# Side-chain replacements in a minibinder against a Streptomyces rhamnosidase domain

The surface covered by the binder was a largely helical stretch of the target, rich in hydrophobic side chains, with charged residues, loops and strands around it. The target was an alpha-L-rhamnosidase C-terminal domain-containing protein from an unclassified Streptomyces, possibly a single domain of it. All structures and binding outcomes here were computed rather than measured.

Target sequence: MWEEWGNTSRSHDHAFLGTVDDWLDQRVAGIEPAAPGYTKIKVQPYPVGDLTNASAHVESPLGRVSSAWTRTPGRFTLDVRVPLGATAEILVPARDRHAVQAPPGATFDSVRDGYAVYRVGSGDYVFRSAA

Starting binder, 94 residues: PSAREAMMAIDNGELTREEQEGVAEKEIAKMSMEQRKKLVRILLRKGRILKAANGGRFKPILREFLEVMLKVFKRFPADPEMKELLRQLEELLQ

Binder helices 1, 3 and 4 enclosed target F16, L17, V20 and W23, while binder D11 and K46 formed salt bridges nearby. Each step introduced replacements into the parent sequence, the best design up to that point, and was compared with it.

## Step 1: M7F and A52E

Per the model, M7F with A52E probably enhanced recognition of the target. In helix 1, F7 kept the methionine's contacts with target T19 and W23 and added V20, a hydrophobic setting suited to an aromatic ring. In helix 3, E52 reached target V48, where alanine had made no lasting contact. Their contributions could not be separated, and both entered the parent sequence.

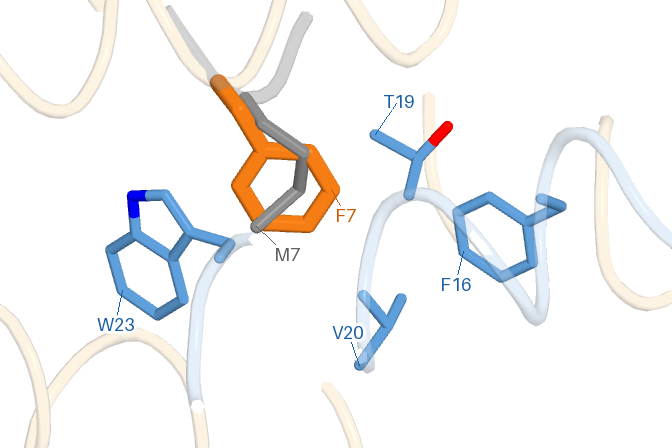
M7F beside target F16, T19, V20 and W23, with the old side chain gray, the new one orange and target residues blue. Only one of the repeated predictions is pictured each time, with dashes for its possible hydrogen bonds; the description keeps to bonds found in a majority of the models.

## Step 2: K30L, K46R and L50G

With K30L, K46R and L50G, predicted binding became much worse. Binder K30 had touched target H12, K46 had paired with target D21 and D25, and L50 had covered target R27 and V28. The variant could not be placed reliably, so its contacts were unknown. Glycine may have removed packing and loosened helix 3, but no single replacement could be blamed. All were discarded.

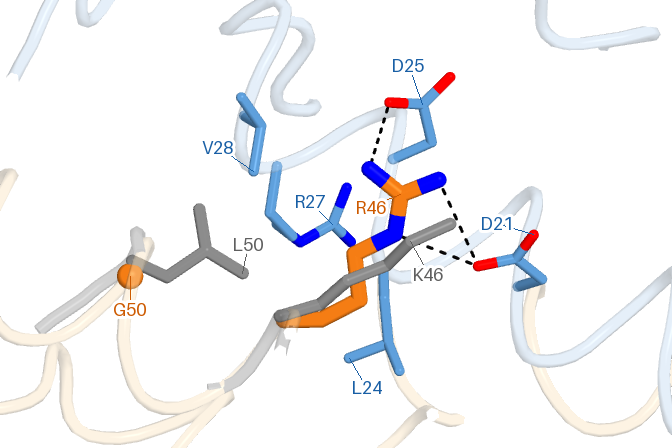
K46R and L50G with target D21, L24, D25, R27 and V28.

## Step 3: M8D

M8D underperformed the parent sequence in the prediction. The methionine in helix 1 had rested against target Y38 and P61, whereas aspartate found no stable partner. A short, charged side chain was presumably a poor match for these two rings, and M8 was retained.

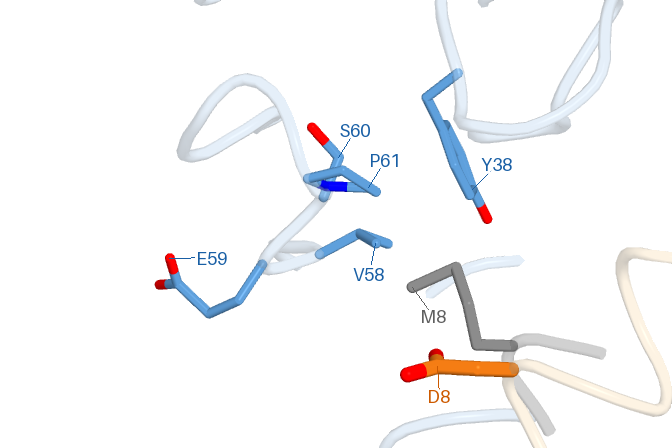
M8D near target Y38 and P61.

## Step 4: A53K

With A53K, expected affinity decreased. The alanine in helix 3 had lain against target Y46. Lysine kept that contact, leaned on target Q44 and hydrogen-bonded to the backbone of target R27 and Q44. These additions did not explain the decline, though accommodating a long, charged chain may have cost more than they returned. Alanine stayed.

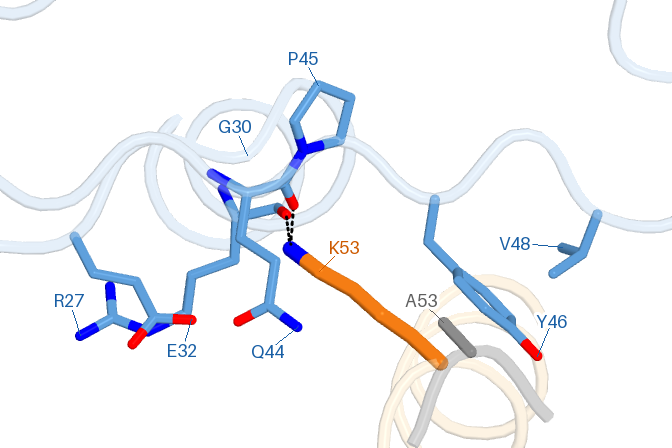
A53K among target R27, Q44 and Y46.

## Step 5: V23I, A24F and Q35E

Owing to V23I, A24F and Q35E together, the modelled complex strengthened. In helix 2, position 23 remained clear of the target, while F24 reached target F16, which alanine had not. In helix 3, E35 gave up the glutamine's contact with target D13 and only grazed target H14 and L17. The new aromatic pairing was a plausible but untested source of the gain. All three were carried forward.

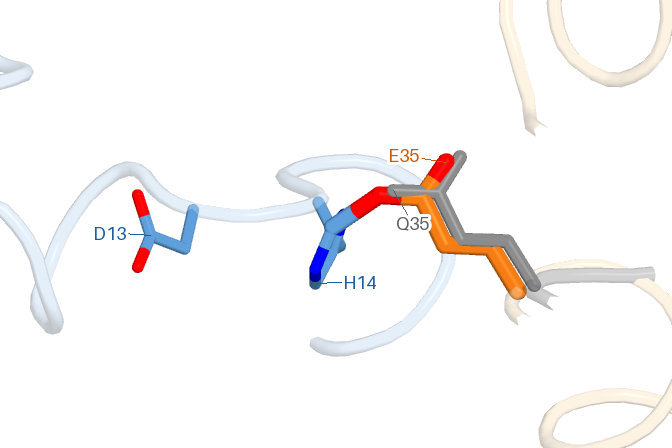
Q35E beside target D13 and H14.

## Step 6: L39Y

The L39Y variant was predicted to bind far less tightly than the parent sequence. Leucine in helix 3 had fitted against target F16, L17 and V20, but tyrosine met only the last two. Binder M31 and M69 also lost their hold on target L17 and F16, respectively. The rigid, hydroxyl-bearing ring seemed to disrupt the whole cluster, and leucine was kept.

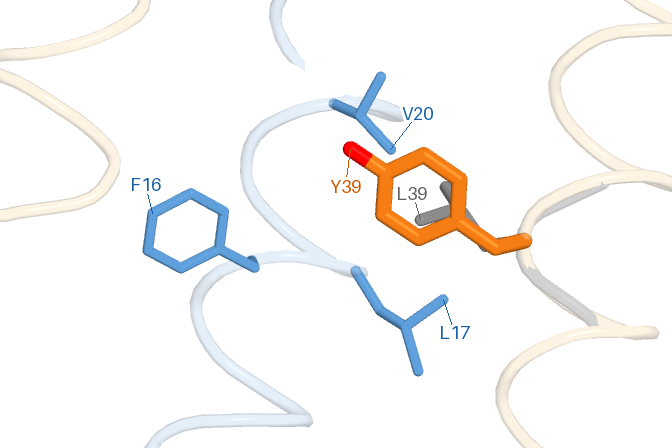
L39Y against target F16, L17 and V20.

## Step 7: M8K, E35Y and I42V

Per the model, M8K, E35Y and I42V probably impaired recognition severely. Y35 settled onto target H14 and L17, but K8 lost target Y38 and P61, echoing M8D. The shorter V42 in helix 3 kept target D21 and lost L17, and binder D11 no longer hydrogen-bonded to target Y38. These losses apparently outweighed the added packing, and the set was dropped.

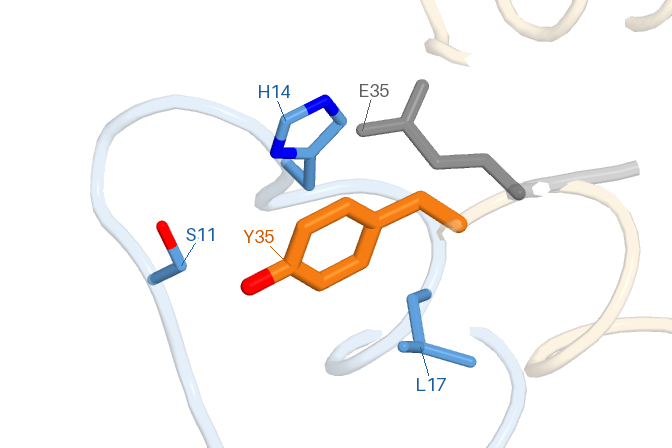
E35Y near target S11, H14 and L17.

## Step 8: R4Y, E35K and K59Y

For R4Y, E35K and K59Y, computed binding worsened greatly. In helix 1, Y4 traded the arginine's faint contact with target T19 for packing and a backbone hydrogen bond at target E59. K35 remained peripheral. Binder loop residue K59 had formed a salt bridge with target E32 and a hydrogen bond with target Y46, both of which tyrosine merely brushed. Losing those bonds was a likely, though unisolated, cause, and none of the replacements was adopted.

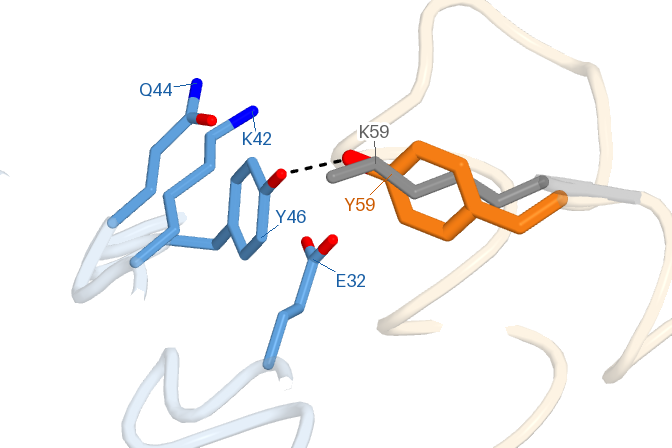
K59Y with target E32, K42, Q44 and Y46.

## Step 9: D11E

D11E ranked below the parent sequence in predicted binding. Glutamate in helix 1 preserved the hydrogen bonds to target W23 and Y38 and the salt bridge to target R27, but its packing shifted from target P33 and Y38 to W23. The site therefore seemed sensitive to length as well as charge, and aspartate remained.

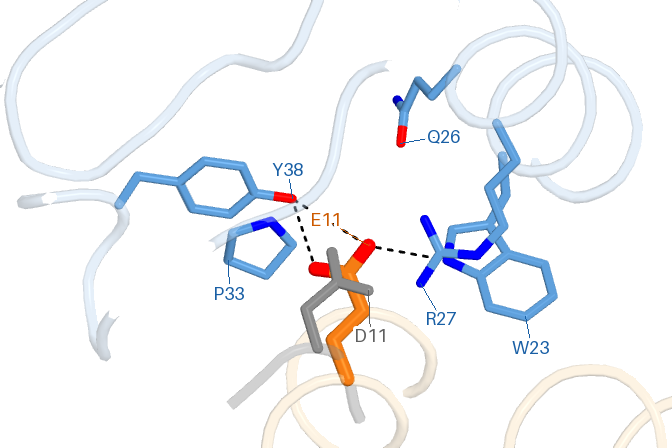
D11E among target W23, R27, P33 and Y38.

## Step 10: K46M

With K46M, expected affinity fell sharply. Methionine in helix 3 still touched target L24 and lay against target D25 and V28, but the salt bridges to target D21 and D25 were gone. Nonpolar contact apparently could not substitute for a positive charge beside two carboxylates, so lysine was retained.

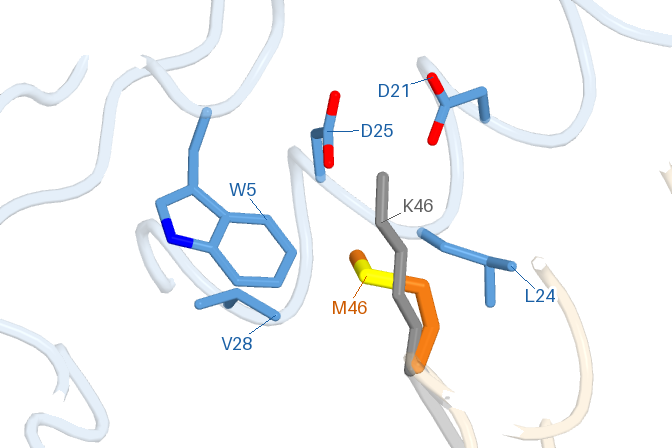
K46M facing target D21, L24, D25 and V28.

## Step 11: A53G

Owing to A53G, the modelled complex grew stronger. Glycine made only faint contact with target Y46 and V48, against which alanine had rested. Elsewhere, binder I49 reached target L51, binder L50 reached target Y46, and binder K59 gained a hydrogen bond to target Q44. Removing the methyl group may have let this part of helix 3 settle closer, consistent with the poorer result for lysine. G53 joined the parent sequence.

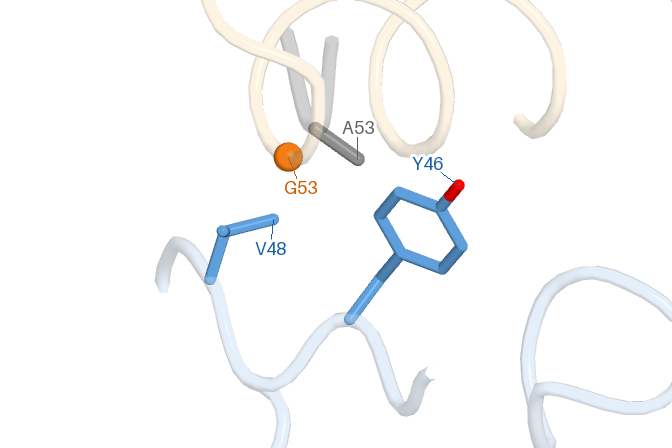
A53G opposite target Y46 and V48.

## Step 12: F7A

The F7A variant was predicted to bind about as well as the parent sequence. Phenylalanine had by then covered target F16, T19, V20 and W23, while alanine only skimmed T19 and W23. The contacts did not explain this tolerance, which cautioned against crediting the ring for step 1. F7 was left in place.

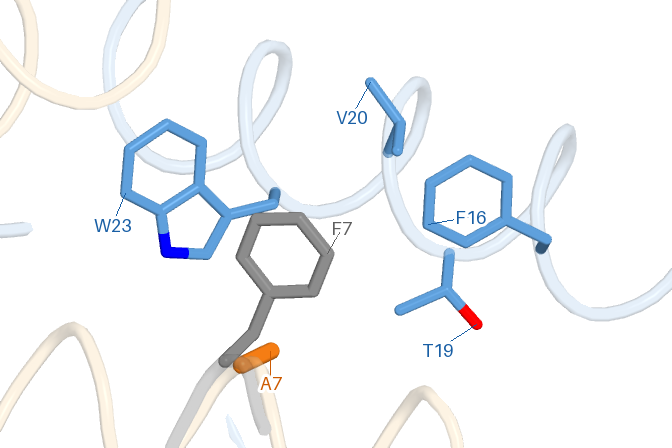
F7A over target F16, T19, V20 and W23.

## Step 13: D11R, K59P and M69L

Per the model, D11R, K59P and M69L probably impaired recognition greatly. No reliable complex emerged. Arginine would have put a positive charge beside target R27, proline could not have reproduced the lysine's bonds to target E32, Q44 and Y46, and leucine might have altered the contact of helix 4 with target F16. Their shares of the loss were unknown, and all were discarded.

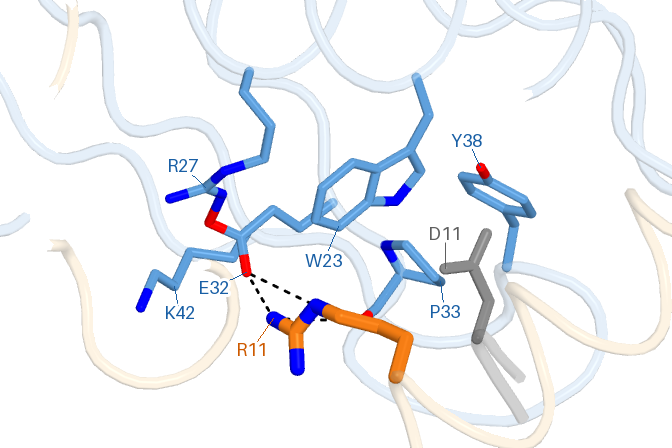
D11R near target W23, R27, P33 and Y38.

## Step 14: L50I

With L50I, predicted binding stayed roughly where it was. Isoleucine in helix 3 kept target R27 and V28 but lost Y46, which binder N54 now touched. Binder K59 also lost its hydrogen bond to target Y46, suggesting that this bond alone was dispensable. The parent sequence was unchanged.

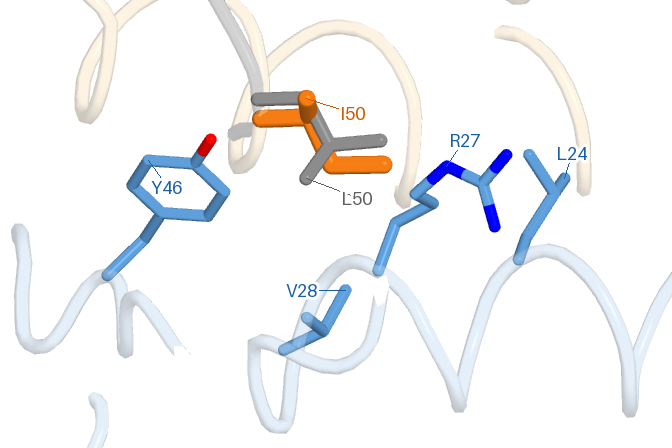
L50I beside target R27, V28 and Y46.

## Step 15: L50V

L50V approximately matched the parent sequence in the prediction. Although smaller, valine retained the leucine's contacts with target R27, V28 and Y46. The position appeared to accept several aliphatic shapes, and leucine stayed.

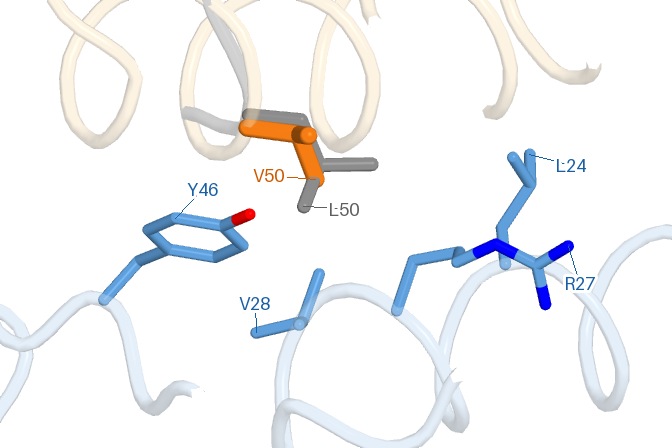
L50V beside target R27, V28 and Y46.

## Step 16: L39M

With L39M, expected affinity was essentially unchanged. Methionine met target F16, L17 and V20 as leucine had. Its flexible, nonpolar chain could presumably adapt where tyrosine could not. It offered no clear advantage and was not adopted.

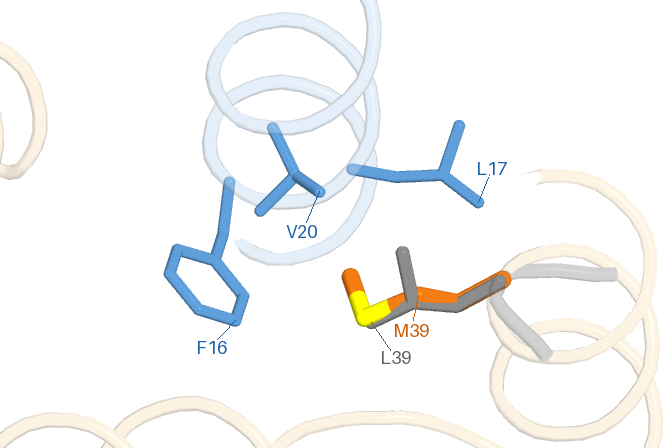
L39M against target F16, L17 and V20.

## The resulting design

The best design carried M7F, V23I, A24F, Q35E, A52E and A53G. Its interface was modelled with confidence, and its predicted binding was far better than that of the starting binder.

Final sequence: PSAREAFMAIDNGELTREEQEGIFEKEIAKMSMEERKKLVRILLRKGRILKEGNGGRFKPILREFLEVMLKVFKRFPADPEMKELLRQLEELLQ

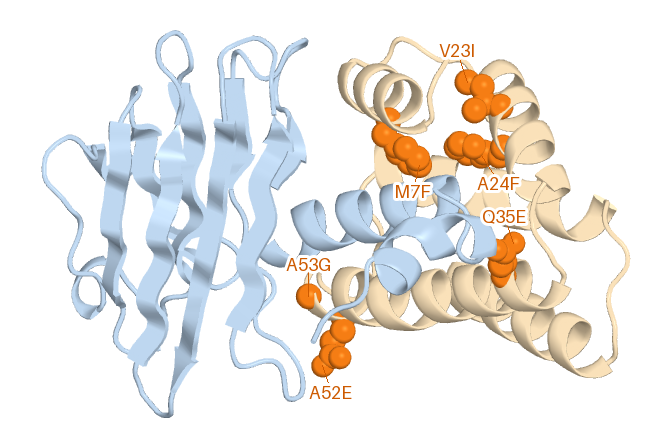
The final complex, with the target pale blue, the binder pale orange and side chains differing from the start as orange spheres.

## What the target wants from a binder

The predictions favored nonpolar cover over target F16, L17, V20 and W23. At binder position 39 this meant leucine or methionine, and not tyrosine. Binder F24, I42, I61, L62, F65 and M69 completed the cover, although none was tested alone, and position 7 tolerated alanine. Binder position 8 fared better with methionine against target Y38 than with aspartate, while position 50 accepted leucine, isoleucine or valine against target R27 and V28.

Around this core, the predictions favored matched charges: aspartate rather than glutamate at binder position 11, facing target W23, R27 and Y38, and lysine at binder position 46, facing target D21 and D25. Binder K59 opposite target E32 also seemed worth preserving, though it was only replaced in combinations. At binder position 53, next to target Y46 and V48, glycine was preferred and lysine disfavored. The changes to avoid were those that removed these salt bridges or added bulk at close-fitting sites, even when they created new contacts.